# Side-chain changes in an antibody against a tail tube protein

Our target was the tail tube GTA-gp10-like protein from Rhizobium sp. BK313.

Target sequence: MTKKIDELTDRVRDIDARCSVQELLIAQLLARVGIVTGDPHLFVNGVMQLVGNDLKDAAALVTNKEDAQRAAYALESFASFATMMQQALEVVPKN

Starting antibody Fv, with heavy (HC) and light (LC) chains each numbered sequentially: VH: QVKLQQSGAEFVKAGASVKLSCKTSGYSFSFQIFHWVKQSPGQGLEWIGEIYASLGVANYNQKFKGKATLTVDKSSSTAYMHLNSLTSEDSAVYYCTSGFWFPDSWGQGTTVTVSS VL: DIELTQSPLSLPVSLGDQASISCTSSQSLLENFLFVFLHWYLQKPGQSPKLLIYTVSNRASGVPDRFSGSGSGTDFTLKISRVEAADLGIYFCSQESLVSTTFGGGTKLEIK

Modelled complex:
């Protein structure tokens, strides 16, 4: 039991680190592409709206309990990321 | 707006080490990339390196590898730079700067004076 | 490694003059990385540098429209259409990539 808990803890830490790397990479790509487009507010908000709508539509089609819970986690994670991107946009002048 | 508050001036002897701090206030510490920059008296700006706050992973200018070590403490929202084996060539003003979109915030600078 | 060369090193002006500062990179900023960006800073005496222009031509928050940036590839320019006393100091260009940052040597804008 203790060995399985330690192994699971290590796997959770590994997954958390991988997710943090991917989140940083995605955030940096959004920022740099947004700057290149000449309107970071329009670009980032557009991407957030498109992905958010797709996630909501996919969640509405889910019919079983386990998939519903996974969809809820995905929506919560997306909302958290979108909030951080909105806060980061505050330093960028609007056109 | 992110604000950066750096630690106070350092007056040290050659061969010593110092640890400079850069405390941030504001949002999104984990999205920040902290840079450290050296400005010698009457000289331009030299990039020392960067550290990704979310990962604690640093990338260095080759000139400063072995001289500087960058770390972060997420719980205190503070970035650190450790300089070892100080010589008179290390006497300078050291800036931290940060940003996510672009490097939009600079600390006030920390003067390090190394005596022979 | 990208080197940035600024010209001139010193630029004496009268208030109200137009000023132009050049920054030249040793390599094209477009060809080495997808997202290599050029920024401009002003450092007033006794102060830390302050961002003026990000990504060649975008004014930072609170920067007056008399400041403009332009250029591409290897050649970049900062222009000030009507110099004011508050504009005096040392101007730096910098390049930023995912792996490094480099600064130009600086241009001192000062009164004749």
């Amino acid at each position: 039991m203790t060995k399985k808990i330690d192994e699971l803890t290590d796997r959770v830490r590994d997954i958390d680190a991988r997710c943090s790397v991917q989140e940083l990479l995605i955030a940096q790509l959004l920022a740099r592409v947004g700057i290149v487009t000449g309107d970071p507010h329009l670009f980032v908000n557009g991407v957030m709206q498109l992905v958010g709508n797709d996630l909501k539509d996919a969640a509405a089609l889910v019919t079983n309990k386990e998939d519903a819970q996974r969809a809820a986690y995905a929506l919560e994670s997306f909302a958290s990321f979108a909030t951080m991107m909105q806060q980061a946009l505050e330093v960028v002048p609007k056109n | 707006q992110v604000k950066l508050q750096q630690s106070g001036a350092e007056f040290v002897k050659a061969g010593a080490s110092v640890k400079l701090s850069c405390k941030t206030s504001g949002y999104s510490f984990s999205f920040q990339i902290f840079h450290w920059v050296k400005q010698s008296p009457g000289q331009g700006l030299e990039w020392i390196g960067e550290i990704y706050a979310s990962l604690g992973v640093a990338n260095y200018n080759q000139k400063f590898k072995g001289k500087a070590t960058l770390t972060v403490d997420k719980s205190s929202s503070t970035a650190y730079m450790h300089l070892n084996s100080l010589t008179s060539e290390d006497s300078a003003v050291y800036y931290c700067t940060s940003g996510f979109w672009f490097p939009d915030s600079w600390g006030q600078g920390t003067t390090v004076t190394v005596s022979s | 490694d990208i080197e940035l060369t600024q010209s001139p090193l010193s630029l004496p002006v009268s208030l109200g003059d137009q000023a132009s500062i050049s920054c030249t990179s040793s390599q094209s900023l477009l060809e080495n990385f997808l997202f290599v960006f050029l920024h401009w800073y002003l450092q007033k005496p006794g102060q830390s540098p302050k961002l003026l222009i990000y990504t060649v031509s975008n004014r930072a928050s609170g920067v007056p429209d008399r400041f403009s940036g332009s250029g591409s590839g290897t050649d970049f320019t900062l222009k000030i259409s009507r110099v004011e006393a508050a504009d005096l100091g040392i101007y730096f260009c910098s390049q930023e990539s995912l792996v490094s940052t480099t600064f130009g040597g600086g241009t001192k804008l000062e009164i004749k």

Nothing here was measured: the structures and binding effects were all computational predictions.

## 1. LC R59T

After LC R59T, the binder was predicted to bind much as before. The arginine, in CDR-L2, had only grazed target P93, and threonine did the same. So marginal a contact apparently had little use for a positive charge. The starting design remained the incumbent.

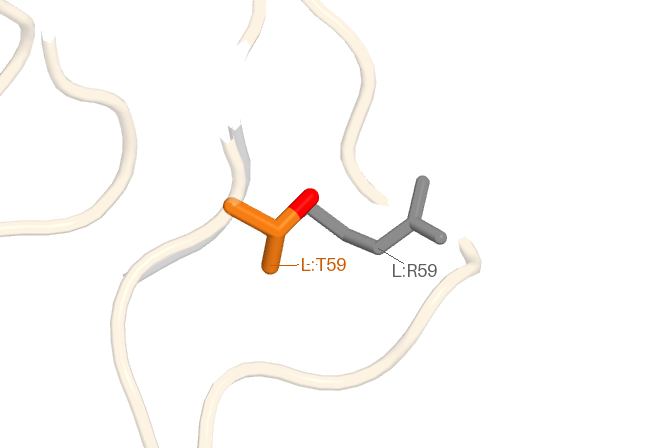
LC R59T, with no target residue near enough to draw; close-ups show old side chains in gray, new ones in orange and target residues in blue. These views use one predicted model apiece and draw its polar contacts as dashes; the description keeps to bonds found in a majority of the models.

## 2. HC S28A and HC W101I

Introducing HC S28A and HC W101I raised predicted binding, and this variant became the incumbent. Look at what it gave up. The CDR-H3 tryptophan had lain against target A31, I35, P40, V44, M85, A88, L89 and V92, and hydrogen-bonded to the backbone of A88. Isoleucine packed against just A31 and R32.

In CDR-H1, the serine had made no lasting contact, while alanine brushed target M84 and Q87. LC L34 also gained a backbone hydrogen bond to target R32. Perhaps the bulky ring had been awkward to accommodate, but the contacts did not explain the gain, and we could not credit either change alone.

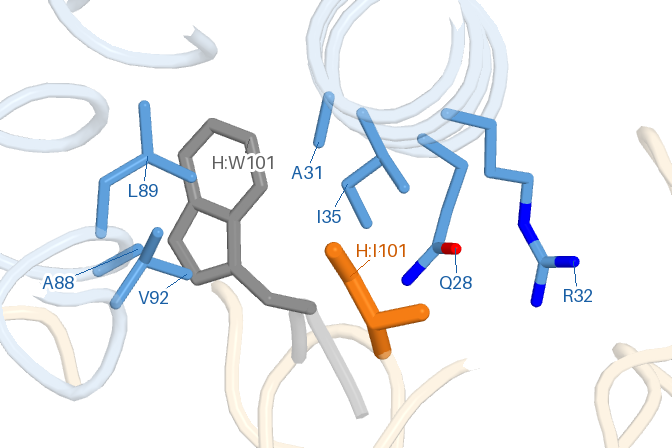
HC W101I with target Q28, A31, R32, I35, A88, L89 and V92.

## 3. LC F37W and LC L98R

In the model, LC F37W with LC L98R probably did little to affinity. The larger ring in CDR-L1 kept its contact with target R32 and reached I35. In CDR-L3, arginine lost leucine's light touch on target Q28 and R32, and LC L34 lost its hydrogen bond. Gains and losses may have cancelled, and the incumbent stayed.

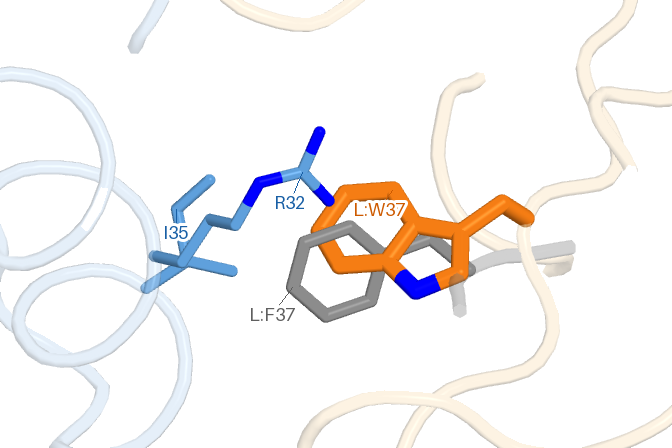
LC F37W beside target R32 and I35.

## 4. LC F35E

For LC F35E, the computed verdict was no real difference. This CDR-L1 phenylalanine had barely reached target R32. You might expect glutamate to pair with that arginine, but it only skimmed the nonpolar I35 and V36, forming no salt bridge. The change was dropped.

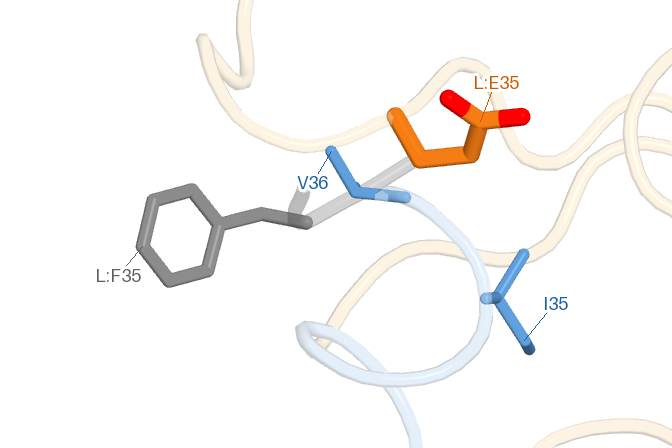
LC F35E near target I35 and V36, with the old binder laid onto the new pose.

## 5. HC F31L and LC F37D

The variant with HC F31L and LC F37D was predicted to bind better, and it took over as incumbent. In CDR-H1, phenylalanine had packed against target E23, A27, F81, M84 and M85; the smaller leucine kept A27 and M84. Nearby, the backbones of HC Y27 and A28 gained hydrogen bonds to target Q87.

On the light chain, aspartate replaced a ring resting against target R32 with a salt bridge to it. Both a closer-seated CDR-H1 and the charge pairing were plausible contributors, and this variant could not separate them.

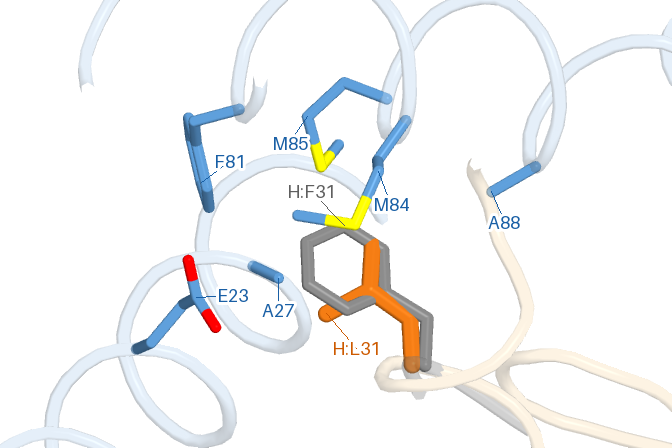
HC F31L among target E23, A27, F81, M84, M85 and A88.

## 6. HC A28V and HC Y52W

Set against the incumbent, the variant with HC A28V and HC Y52W was inferior in predicted binding. Valine still packed against target M84, and the CDR-H2 tryptophan met L24 just as tyrosine had. But both backbone hydrogen bonds to target Q87 disappeared, along with the packing of HC Y27 on T83 and Q87. A branched side chain may have crowded CDR-H1, though the tryptophan could have been responsible too. Neither change was kept.

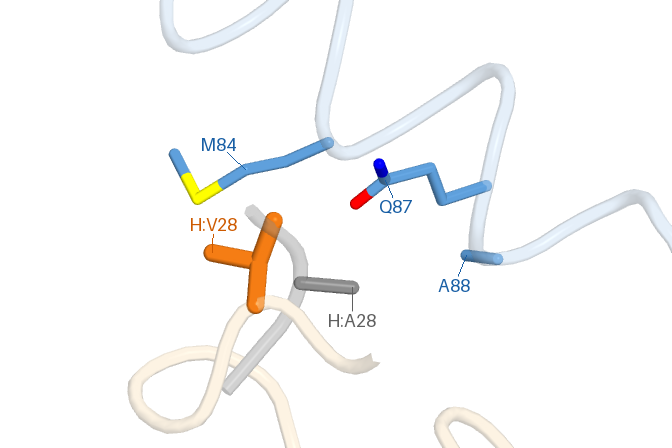
HC A28V with target M84, Q87 and A88.

## 7. LC F35V

After LC F35V, the binder was expected to bind far more loosely. In this incumbent, the phenylalanine packed against target R32 and I35. With valine, no reliable bound arrangement emerged, so there were no new contacts to examine and the cause remained uncertain. The incumbent held.

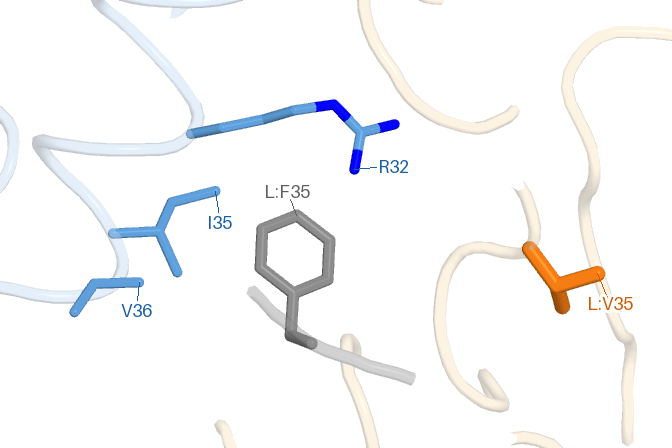
LC F35V with target R32, I35 and V36, the variant laid onto the earlier design's pose.

## 8. HC F100L

Introducing HC F100L raised predicted binding by a large margin, giving us a new incumbent. Here we could credit a single change. This CDR-H3 leucine kept phenylalanine's packing against target A27, A31, M85 and A88, and its backbone hydrogen bond to Q28, giving up only the packing on Q28.

Around it, HC L31 reached target M85, and HC V2 and A28 settled against Q87 as HC Y27 lost its packing there. Alanines and a methionine make a nonpolar patch, and a smaller, more flexible side chain probably fitted it better than a flat ring, letting neighbors draw closer.

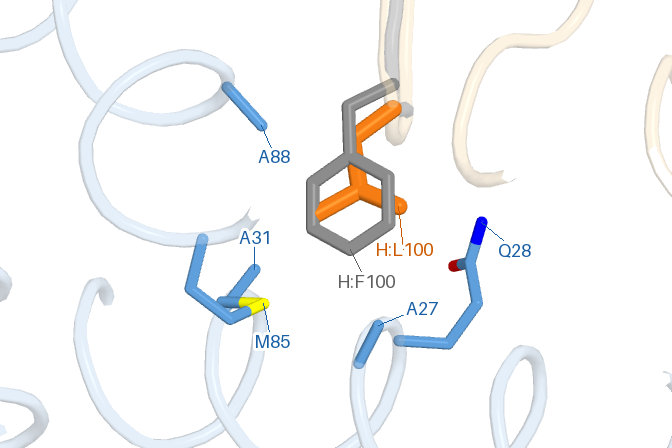
HC F100L among target A27, Q28, A31, M85 and A88.

## 9. HC G26A

According to the model, HC G26A probably left affinity unaltered. Glycine and alanine alike just grazed target Q87 from CDR-H1. HC Y27 gained a hydrogen bond to target S80 and packing on M84, while HC L31 and L100 lost contact with M85. That looked like an even trade, and we kept the incumbent.

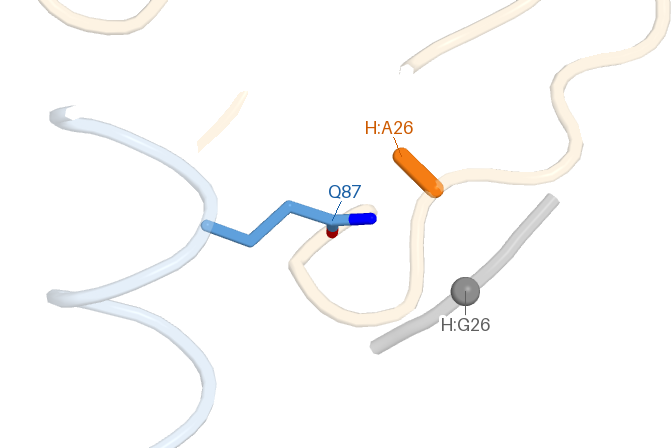
HC G26A beside target Q87.

## 10. LC F35V

For LC F35V, now made alongside HC L100, the predicted effect was negligible, and the incumbent stayed. Valine packed against target R32 and I35 just as phenylalanine had, although HC L100 lost contact with A31.

Recall that this same change had fared very badly with phenylalanine at HC 100. A better-seated heavy chain may have made the binder more tolerant, or the earlier result may have reflected an uncertain prediction. Either way, the ring at LC 35 was not always needed.

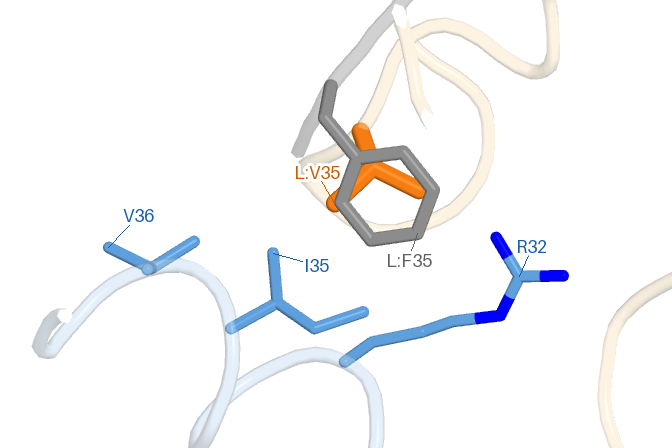
LC F35V with target R32, I35 and V36.

## 11. LC R59S

The LC R59S variant was predicted to bind about as well, and was not carried forward. Serine, like arginine and threonine before it, barely met target P93. Long and charged or short and polar, the side chain seemed to matter little at this edge.

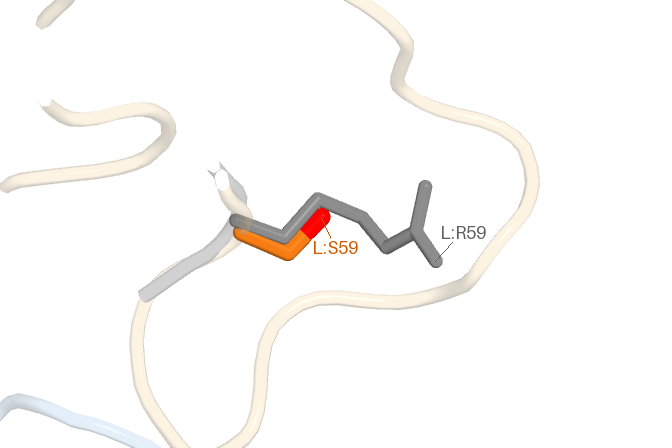
LC R59S, with no target residue close enough to be drawn.

## 12. HC I33Q and HC I101R

Compared with the incumbent, HC I33Q with HC I101R gave far inferior predicted binding, and both were discarded. The CDR-H1 isoleucine had lightly touched target Q28, and the CDR-H3 isoleucine had packed against A31 and R32. The variant yielded no dependable complex. An arginine beside target R32 could have been repelled, but glutamine might also have disturbed the binder's own loop packing.

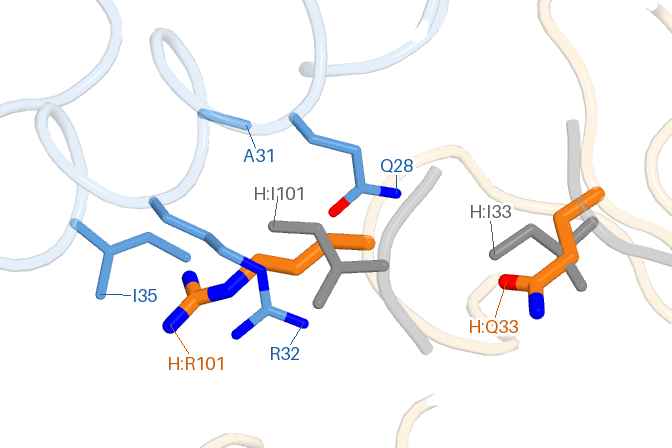
HC I101R and HC I33Q with target Q28, A31, R32 and I35, the variant laid onto the earlier design's pose.

## 13. HC D104N and LC Y54G

After HC D104N and LC Y54G, the binder was predicted to bind more loosely, so the incumbent remained. In CDR-H3, asparagine preserved aspartate's packing on target V91. The framework tyrosine, however, had covered target I35, and glycine had no side chain to offer. Uncovering that hydrophobic residue seemed the likelier cost, though removing the aspartate's charge was never tested separately.

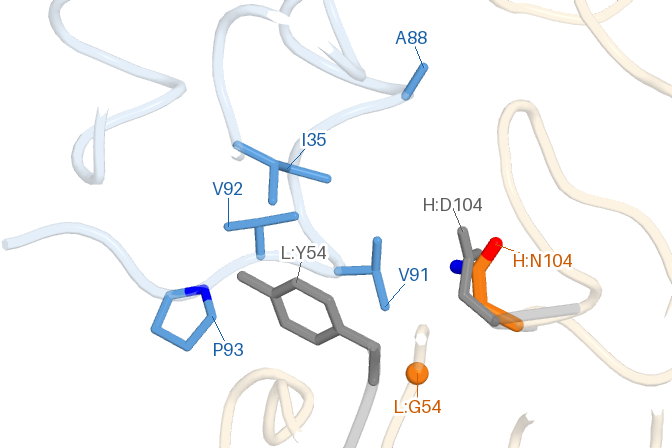
HC D104N and LC Y54G with target I35, A88, V91, V92 and P93.

## 14. LC D37S

Introducing LC D37S left predicted binding essentially intact. Notice that the salt bridge to target R32 vanished, and serine made no stable contact in its place. Charge pairs often yield little net benefit, because both partners must shed water. This one appeared dispensable here, which cautioned against crediting it for the earlier gain. The incumbent kept its aspartate.

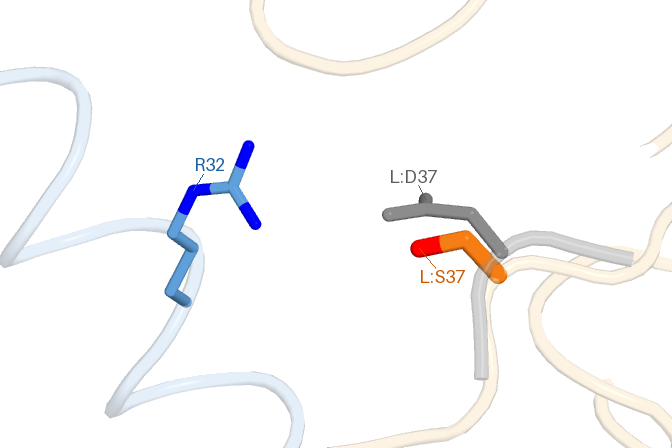
LC D37S near target R32.

## 15. HC G26D

In the model, HC G26D probably made no difference to affinity. Aspartate skimmed target Q87 as glycine and alanine had. HC Y27 regained packing on Q87 while HC V2 and A28 lost theirs, and HC L31 lost target M85. The position again seemed peripheral, and the change was not kept.

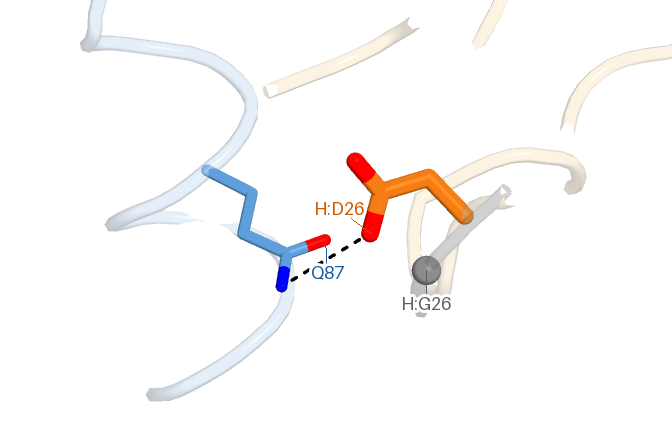
HC G26D beside target Q87.

## What the predictions favored

The best design was the one from variant 8, carrying HC S28A, F31L, F100L and W101I with LC F37D. It was predicted to bind far better than the start, with moderate confidence in its interface.

Final sequence: VH: QVKLQQSGAEFVKAGASVKLSCKTSGYAFSLQIFHWVKQSPGQGLEWIGEIYASLGVANYNQKFKGKATLTVDKSSSTAYMHLNSLTSEDSAVYYCTSGLIFPDSWGQGTTVTVSS VL: DIELTQSPLSLPVSLGDQASISCTSSQSLLENFLFVDLHWYLQKPGQSPKLLIYTVSNRASGVPDRFSGSGSGTDFTLKISRVEAADLGIYFCSQESLVSTTFGGGTKLEIK

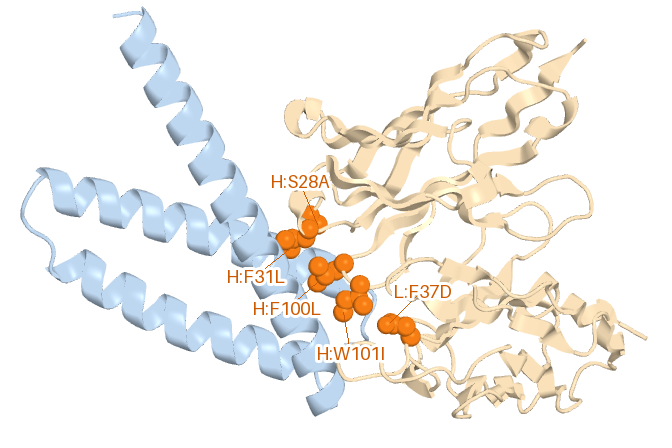
The whole final complex, with the target pale blue, the binder pale orange and side chains that differ from the start as orange spheres.

So what did this target want? The predictions favored medium-sized aliphatic side chains against its helical patch of A27, A31, M84, M85 and A88. Leucine at HC 100 had the clearest support, while leucine at HC 31 and isoleucine at HC 101 each arrived with a second change. Alanine at HC 28 went with a CDR-H1 backbone close enough to hydrogen-bond to target Q87.

Around that center, the favored design covered target I35 with LC Y54 and F35, and target S20, V21 and L24 with HC L55 and Y52. LC S61 hydrogen-bonded to the target backbone from E90 to V92, though it was never varied. Near target R32, aspartate and serine served about equally at LC 37, and changes at HC 26 and LC 59 offered nothing.

The predictions argued against added bulk at HC 28 and 52, arginine at HC 101 with glutamine at HC 33, and removing the LC Y54 ring along with the HC D104 charge, each judged only as a pair. Valine at LC 35 was risky in one background. Above all, they favored a compact nonpolar fit over large rings at the center, even where the rings touched more of the target.